# Designing a minibinder against a GIY-YIG domain-containing protein

The target was a GIY-YIG domain-containing protein from Candidatus Pacearchaeota.

Target sequence: MAWGRKKSGSVYFLRSTRANGAKQTYTGSTTRSVSTRLGEHKKSIGTKKSWVGRGTGVRLIGSFPSKNPRKAEATIKMRRRERFGY

Starting binder: MEYIFNGFRLEILEQDDGTVLFMFESLDGSNIFAGIVEKADDVSDEDSKVVSDEDLVYSFNGKTLKLAANMTLKEVIEKFKELAEQILKDEEEQ

Structure prediction before any mutation:
Amino acid sequence: MAWGRKKSGSVYFLRSTRANGAKQTYTGSTTRSVSTRLGEHKKSIGTKKSWVGRGTGVRLIGSFPSKNPRKAEATIKMRRRERFGY
Amino acid sequence: MEYIFNGFRLEILEQDDGTVLFMFESLDGSNIFAGIVEKADDVSDEDSKVVSDEDLVYSFNGKTLKLAANMTLKEVIEKFKELAEQILKDEEEQ
Repeated sequence: MAWGRKKSGSVYFLRSTRANGAKQTYTGSTTRSVSTRLGEHKKSIGTKKSWVGRGTGVRLIGSFPSKNPRKAEATIKMRRRERFGY
Repeated sequence: MEYIFNGFRLEILEQDDGTVLFMFESLDGSNIFAGIVEKADDVSDEDSKVVSDEDLVYSFNGKTLKLAANMTLKEVIEKFKELAEQILKDEEEQ
């Protein structure tokens, strides 16, 4: 039995401070460590190359492991969009 | 299933892949914690076992949250009520 080509990883949540000072929550996923991905997000601040990068600051507010992190991320984003409109 | 308490919402969603997703978030969406467990039983009521035979460890706000093996839905809900109280207490101190 071939073992899965799905890569385990994590879903994580960031609190982003936007350019106008507002705070918004970002949902992401990664197959690397969350700390590695968070470091990339922090380095992106001010670069205007990503949604997080267009902000002024970011902190990690939570994460969880998942055997299918992209599916979990998509489900969470869909539920939040239905609830909050974004 | 959905539970609202202390300004937070806990959703319990059975997934097609045999997992249960729980989403715990403030009503305005500013705080969110979520997790996935392998389903131990079908989730039909508060006595349903939702955490399988191994502990689950999550990170929230720089802290570790543990859901013990074989916890029922009722026990998970109570754990998240405790978490909501902790978040509110921390926000008051800031």

Every structure described here, and every rise, fall or lack of change in binding, came from computation rather than measurement.

## The binder's strands and their connecting loops

Round 1 combined Leu21Thr, Asp28Ser and Asn61Gly and was predicted to be strongly deleterious. In the starting binder, Leu21 lay against the target's helical residues Thr75 and Ile76, Asp28 only grazed target Phe84, and Asn61 made a backbone hydrogen bond with target Ile61. The variant could not be docked reliably, so its contacts were unknown. Threonine offers less nonpolar surface than leucine and glycine loosens a backbone, and either might have contributed. The starting design remained the incumbent, the best design so far.

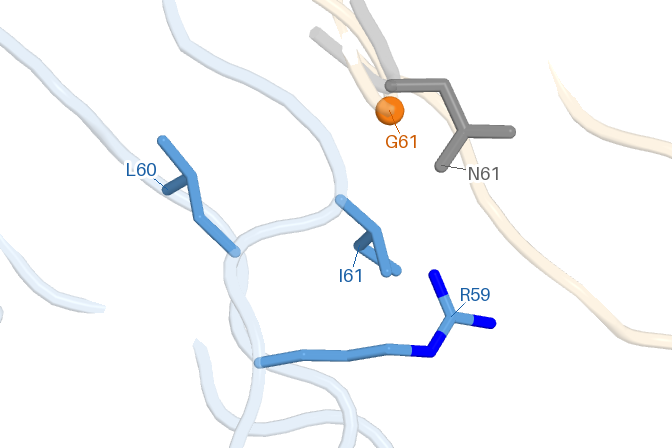
Asn61Gly near target Arg59, Leu60 and Ile61, with the old side chain gray, the new one orange and target residues blue, as in all close-ups. Each close-up shows one of several predicted models, with close polar atoms joined by dashes; some don't hold up in repeat predictions, and the text doesn't count them.

In round 2, Glu25Pro with Ile32Arg ranked far lower, again without a trustworthy pose. Binder Glu25 had formed salt bridges with target Arg80 and Arg83 and rested on Phe84, while Ile32 had touched target Phe13 and Arg80. Proline removes the charge and fits poorly in a strand, and a new arginine would have faced an already positive surface. Both were plausible liabilities.

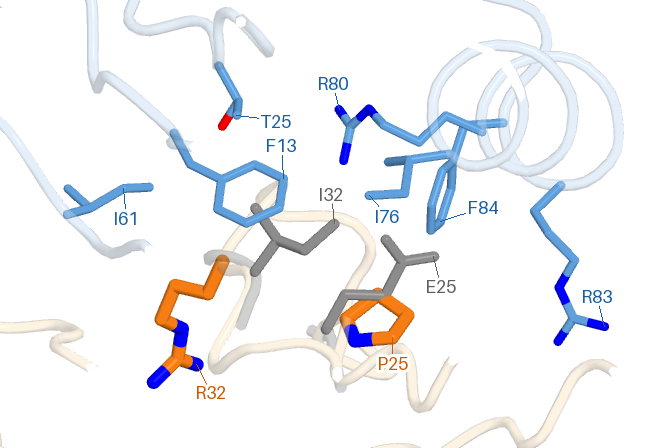
Ile32Arg and Glu25Pro, with target Phe13, Arg80, Arg83 and Phe84 among the residues drawn.

Round 3 made the single substitution Glu38Ala, which was predicted to be neutral. The binder lost its salt bridge from Glu38 to target Lys67, but its Asp53 paired with that lysine instead, perhaps compensating. Binder Gln15 also reached target Lys71, while Ala34 and Ile36 lost contact with target Phe13 and Phe64, respectively. The incumbent was retained.

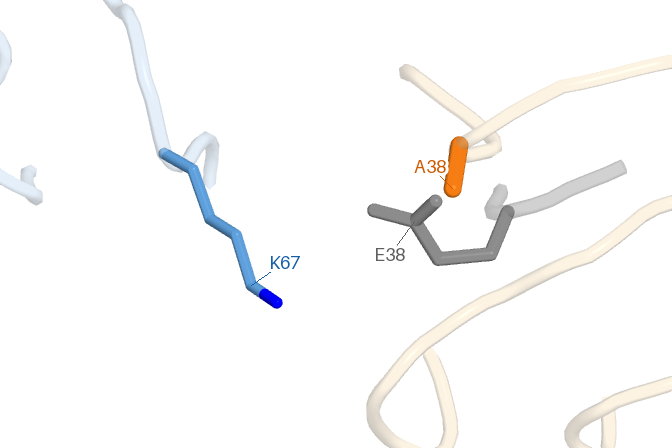
Glu38Ala beside target Lys67.

Tyr58Leu, in round 4, left computed binding about the same and was not adopted. The tyrosine, on the binder's fifth strand, had covered target Phe64 and Pro65, whereas leucine reached only Phe64. Binder Glu2 also lost its salt bridge to target Arg83. The aromatic ring at position 58 therefore seemed dispensable.

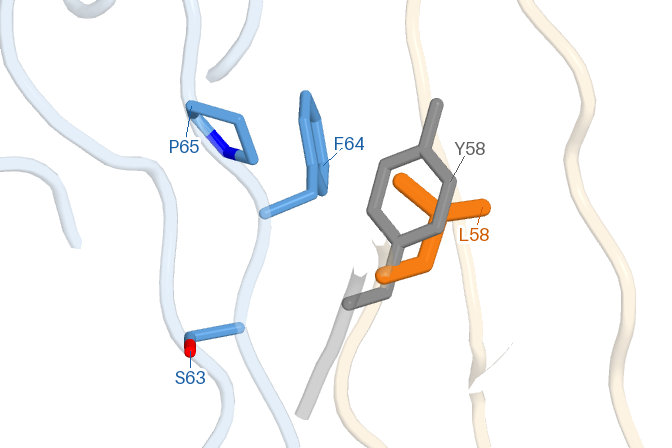
Tyr58Leu beside target Ser63, Phe64 and Pro65.

Round 5 brought together Glu25Pro, Leu27Phe and Ile32Ala, and computed binding fell sharply. No dependable complex emerged. Proline again removed the acid that had faced target Arg80 and Arg83, alanine shortened the side chain that had reached target Phe13, and binder Leu27 had only brushed target Phe84. Sharing Glu25Pro with round 2 made proline a suspect, but both rounds had also replaced Ile32.

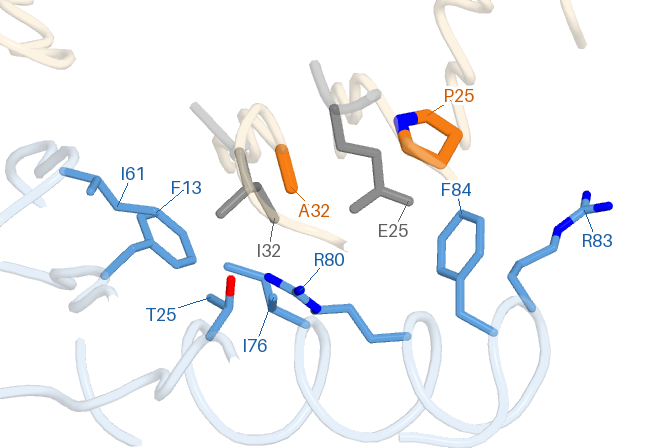
Ile32Ala and Glu25Pro near target Phe13, Arg80, Arg83 and Phe84.

The round 6 variant, carrying Ile32Trp, Ala34Tyr and Asn61Ile, was predicted to bind worse. Its placement on the target was uncertain. In the incumbent, Ala34 sat against target Phe13 and Phe64, with Ile32 alongside on the same strand, so large rings at both positions may have overcrowded that patch. Any effect on the backbone bond from binder position 61 to target Ile61 could not be judged.

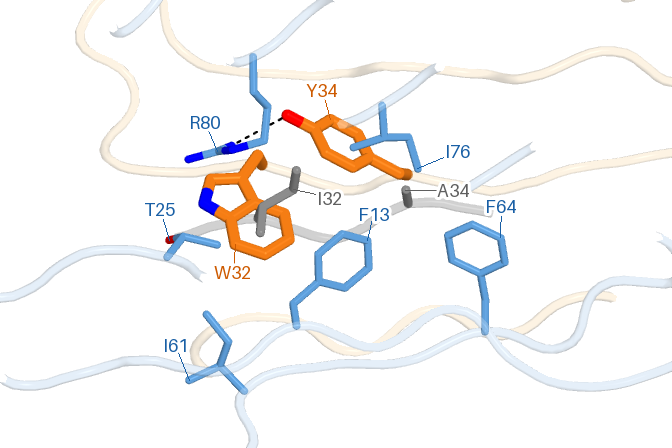
Ile32Trp and Ala34Tyr near target Phe13, Phe64 and Arg80.

Round 7 introduced Ala34Lys, Val57Tyr and Ser59Tyr, which together were predicted to weaken binding greatly. Binder Val57 had scarcely met target Pro65, and Ser59 had been hydrogen bonded, backbone to backbone, with target Ser63. With no credible pose, the cause stayed open, although a long, charged lysine seemed ill suited to the spot against target Phe13 and Phe64.

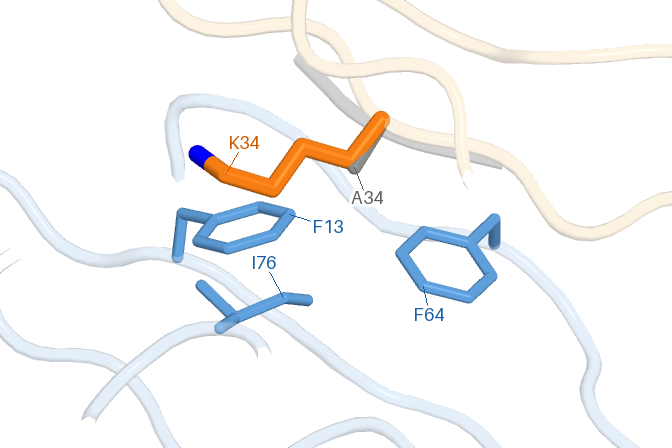
Ala34Lys among target Phe13, Phe64 and Ile76.

Leu13Gln and Leu21Ile ranked lower in round 8, and the complex was again unresolved. These binder leucines had both faced the target helix, Leu13 at Arg79 and Leu21 at Thr75 and Ile76. Glutamine adds polarity and isoleucine branches closer to the backbone, so either could have disturbed the fit. The starting design was still the incumbent.

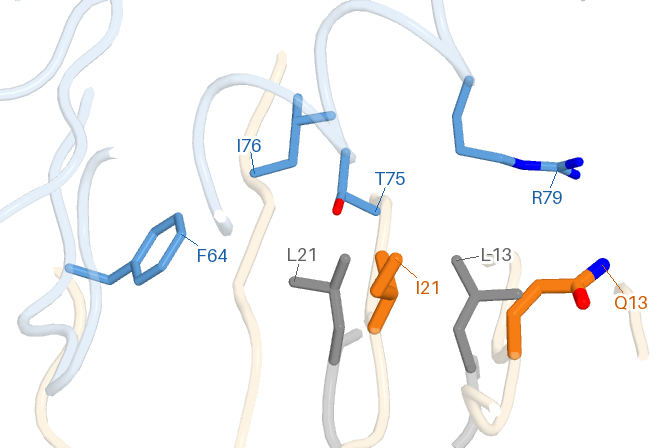
Leu21Ile and Leu13Gln with target Phe64, Thr75, Ile76 and Arg79.

## The target's Lys67 loop and adjoining helix

Round 9 tested Ile36Glu alone, and it was predicted to be beneficial. The isoleucine, on the binder's fourth strand, had made nonpolar contact with target Phe64 and Ala72. Glutamate still lay against Phe64, but it also formed a salt bridge with target Lys7 and hydrogen bonds to Ser66 and the backbone of Lys67. Binder Asp17 and Thr19 engaged Lys67 as well, and Leu21 reached Phe64, although Ile32 left target Arg80.

The likely lesson was that this site had both a nonpolar surface and available hydrogen bond donors. Glutamate could serve the first with its methylene groups and the second with its carboxylate. This variant became the incumbent.

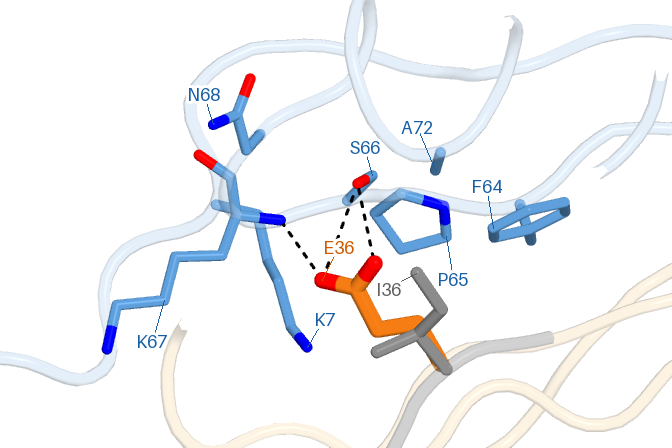
Ile36Glu with target Lys7, Phe64, Ser66 and Lys67 among its neighbours.

Computed binding went up in round 10 with Leu13Ile, Gly35Thr and Asp47Asn. Binder Ile13 kept the contact with target Arg79 and extended to Thr75, which Leu21 gave up. Position 35 stayed at the fringe of target Phe64, and position 47 had no lasting contact before or after. Binder Asp17 settled against target Lys67 and Asn68, hydrogen bonding to the latter. Isoleucine and threonine both favor strands and might have steadied the binder's sheet, but no substitution was tested separately. All three were carried forward.

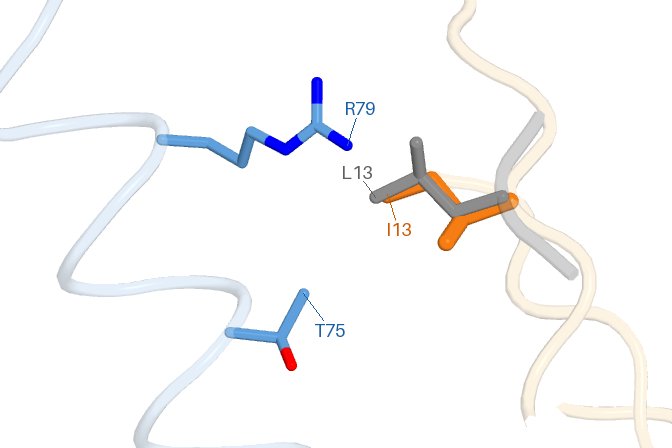
Leu13Ile against target Thr75 and Arg79.

Round 11 applied Glu11Asp, Leu27Tyr and Glu36Arg, a set predicted to bind much worse. Binder Asp11 preserved the salt bridges to target Arg79 and Arg83, and Tyr27 remained as marginal to target Phe84 as leucine had been. Arg36 kept only the Phe64 contact, losing the hydrogen bonds to target Ser66 and Lys67, and binder Asp17 lost its bonds to the same loop. Replacing an acceptor with a positively charged donor seemed the most likely cause.

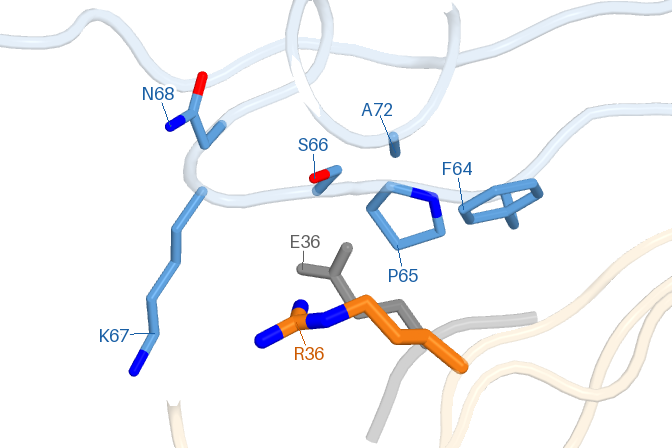
Glu36Arg near target Phe64, Ser66, Lys67 and Asn68.

## The target's strands and flanking arginines

In round 12, Glu11Asp paired with Asn31Pro was predicted to strengthen binding. The shorter acid still bridged to target Arg79 and Arg83. Asn31, in a binder loop, had made no persistent contact, whereas proline nestled against target Phe13, Thr25 and Ile61. Binder Met23 and Phe60 also met Phe13, and Gln15 reached target Ala72. In exchange, Met23 left target Arg79 and Arg80, and Glu25 left Phe84.

Proline's rigid, nonpolar ring may have organized a cluster around target Phe13, though its effect was not separated from that of Asp11. Both substitutions entered the incumbent.

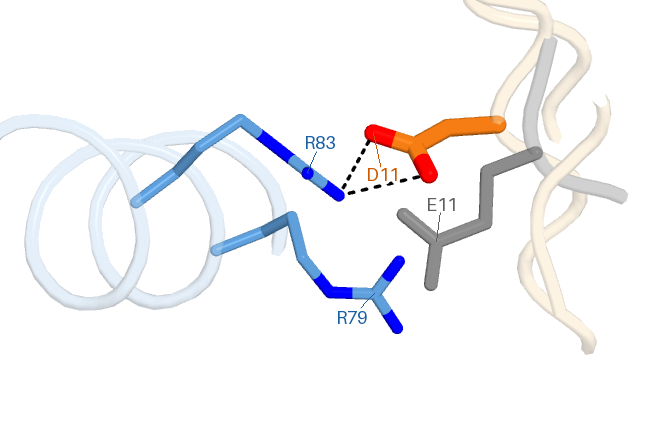
Glu11Asp facing target Arg79 and Arg83.

Glu38Asp with Phe60Trp ranked far lower in round 13. Binder Glu38 by then only skimmed target Arg5 and Lys67, and aspartate actually gained a salt bridge to Lys67. Phe60 had lain on target Phe13, Gly62 and Ser63, while the larger tryptophan exchanged Ser63 for Ile61. New hydrogen bonds to target Thr75 and Arg59 appeared, but binder Asp17 lost its hold on Lys67. The added ring bulk may have displaced the binder, and the new polar contacts evidently did not compensate.

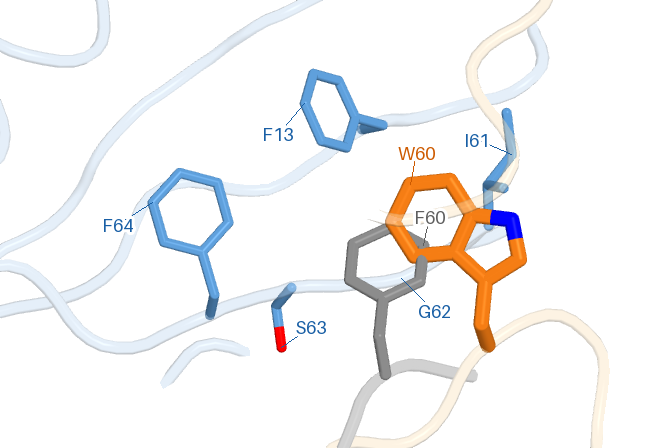
Phe60Trp beside target Phe13, Ile61, Gly62 and Ser63.

Round 14 changed only Ser30Glu, with a neutral predicted effect. The serine, in a binder loop, had been at the edge of target Arg15, and glutamate made only glancing contact with Arg15 and Thr25. An acid near an arginine thus did not guarantee a salt bridge. The round 12 design stayed in place.

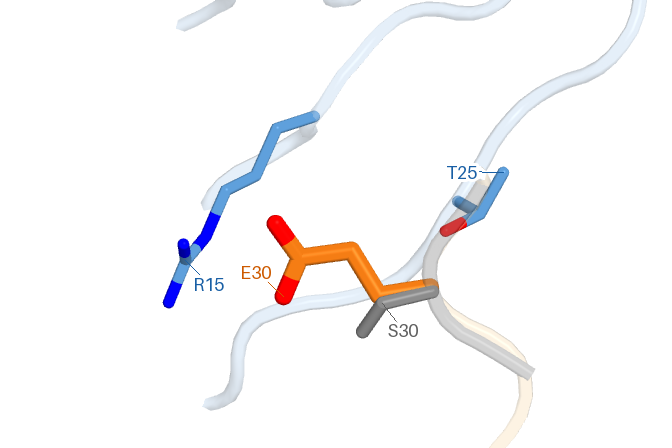
Ser30Glu near target Arg15 and Thr25.

Round 15 joined Glu25Asp, Ser30Glu and Val43Phe, and the variant ranked about level with the incumbent. Binder Asp25 maintained the salt bridge to target Arg80 and touched Phe84, while Glu30 and Phe43 made no stable contact. Binder Met23 shifted from target Phe13 back to Arg79 and Arg80. Either acid appeared workable at position 25, but none of these substitutions was kept.

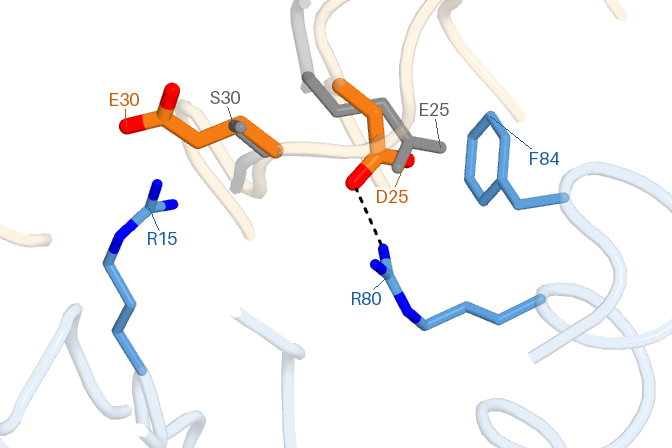
Glu25Asp and Ser30Glu with target Arg15, Arg80 and Phe84.

## Contacts around target Phe64 and Lys67

Asp16Asn, Leu27Ser and Glu36Leu were predicted to be strongly deleterious in round 16. Neutralizing binder Asp16 removed a salt bridge to target Lys71, and Ser27 lost the faint contact with target Phe84. Leu36 lay against target Lys71, Ala72 and Thr75, away from glutamate's partners Lys7, Phe64, Ser66 and Lys67. This suggested that the binder had shifted after losing acidic anchors, with new nonpolar contacts a poor replacement.

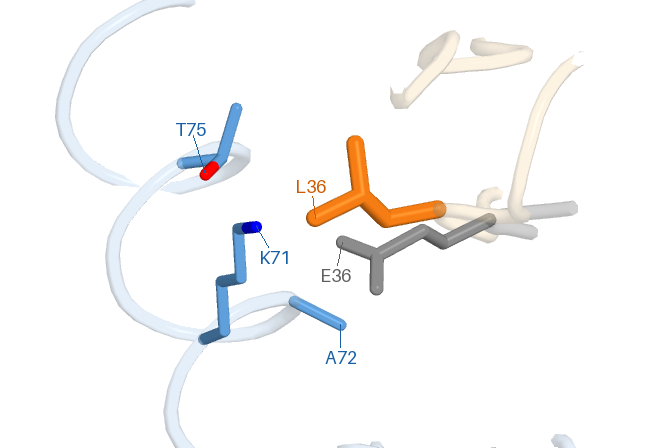
Glu36Leu near target Lys71, Ala72 and Thr75, with the old binder superimposed on the new pose.

Computed binding dropped steeply in round 17 with Arg9Lys, Ala34Gln and Glu36Ala. Binder Lys9, like the arginine, sat against the similarly charged target Arg83, and Gln34 still touched target Phe13 and Phe64. Ala36 hardly reached Phe64 and made none of glutamate's polar contacts, while binder Asp17 withdrew from target Lys67. Loss of the carboxylate fitted the results with arginine, leucine and isoleucine at position 36, although a polar Gln34 against the aromatic rings might also have hurt.

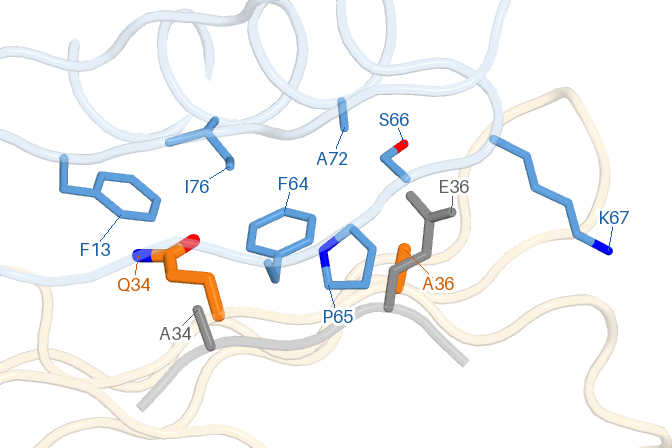
Glu36Ala and Ala34Gln near target Phe13, Phe64, Ser66 and Lys67.

The round 18 pair, Glu25Tyr and Phe60Ile, was predicted to weaken binding substantially. Binder Tyr25 rested on target Phe84 but could not replace the salt bridge to Arg80. Ile60 lost phenylalanine's contacts with target Phe13, Gly62 and Ser63 and only grazed Ile61, and binder Asp17 loosened from target Lys67 and Asn68. Either the missing charge or the missing flat ring could have accounted for the decline.

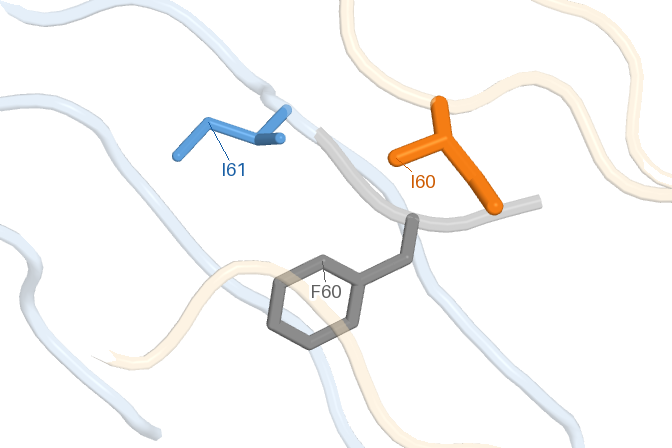
Phe60Ile near target Ile61, with the old binder overlaid on the new pose.

Round 19 examined Glu38Asp by itself, and it was predicted to bind worse. The slight contacts of binder Glu38 with target Arg5 and Lys67 vanished, and the salt bridge of round 13 did not recur. Binder Asp17 again lost contacts with Lys67 and Asn68. The local changes did not readily explain this, since alanine had been tolerated here in the starting design. The result did show that Phe60Trp need not have caused the whole decline in round 13.

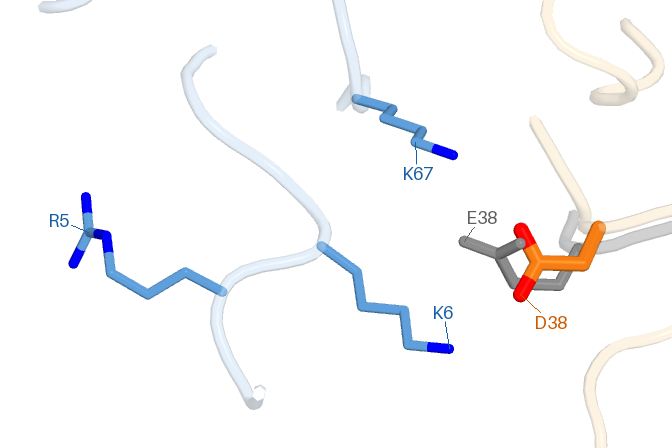
Glu38Asp near target Arg5, Lys6 and Lys67.

## What the target favored

The best design overall came from round 12 and carried Glu11Asp, Leu13Ile, Asn31Pro, Gly35Thr, Ile36Glu and Asp47Asn. It was predicted to bind far better than the starting design, with a confidently modelled interface.

Final binder: MEYIFNGFRLDIIEQDDGTVLFMFESLDGSPIFATEVEKADDVSDENSKVVSDEDLVYSFNGKTLKLAANMTLKEVIEKFKELAEQILKDEEEQ

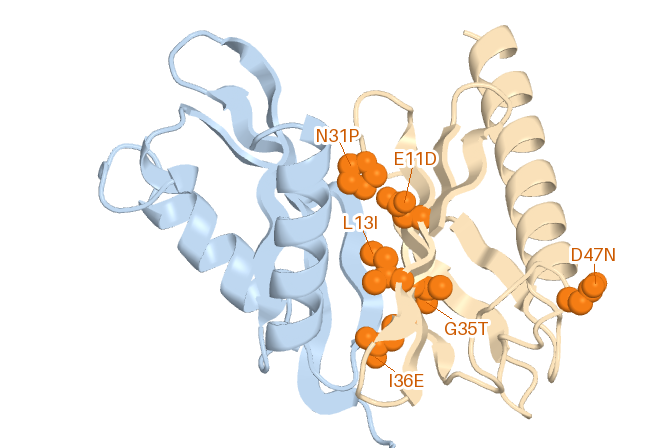
The whole final complex, with the target pale blue, the binder pale orange and side chains that differ from the start as orange spheres.

The predictions favored a nonpolar center bordered by acids. The clearest preference was for glutamate at binder position 36, engaging target Lys7, Ser66 and the Lys67 backbone. Binder Asp17 held the same target loop, and its contacts weakened in every lower-ranking variant after round 9. Binder Asp16 paired with target Lys71, and acids at positions 11 and 25 met target Arg79, Arg83 and Arg80, with either acid length apparently acceptable at those two positions.

In the center, the favored design placed Pro31, a small Ala34 and an aromatic Phe60 around target Phe13, while Ile13, Leu21 and Met23 covered the target helix and the neighbouring phenylalanines. Binder positions 30 and 58 tolerated the changes tried. The predictions argued against losing the acid at 25 or 36, shortening Glu38 to aspartate, placing bulky or polar side chains at 34, and replacing Ile32 or Phe60, although most of these cautions rested on combined substitutions.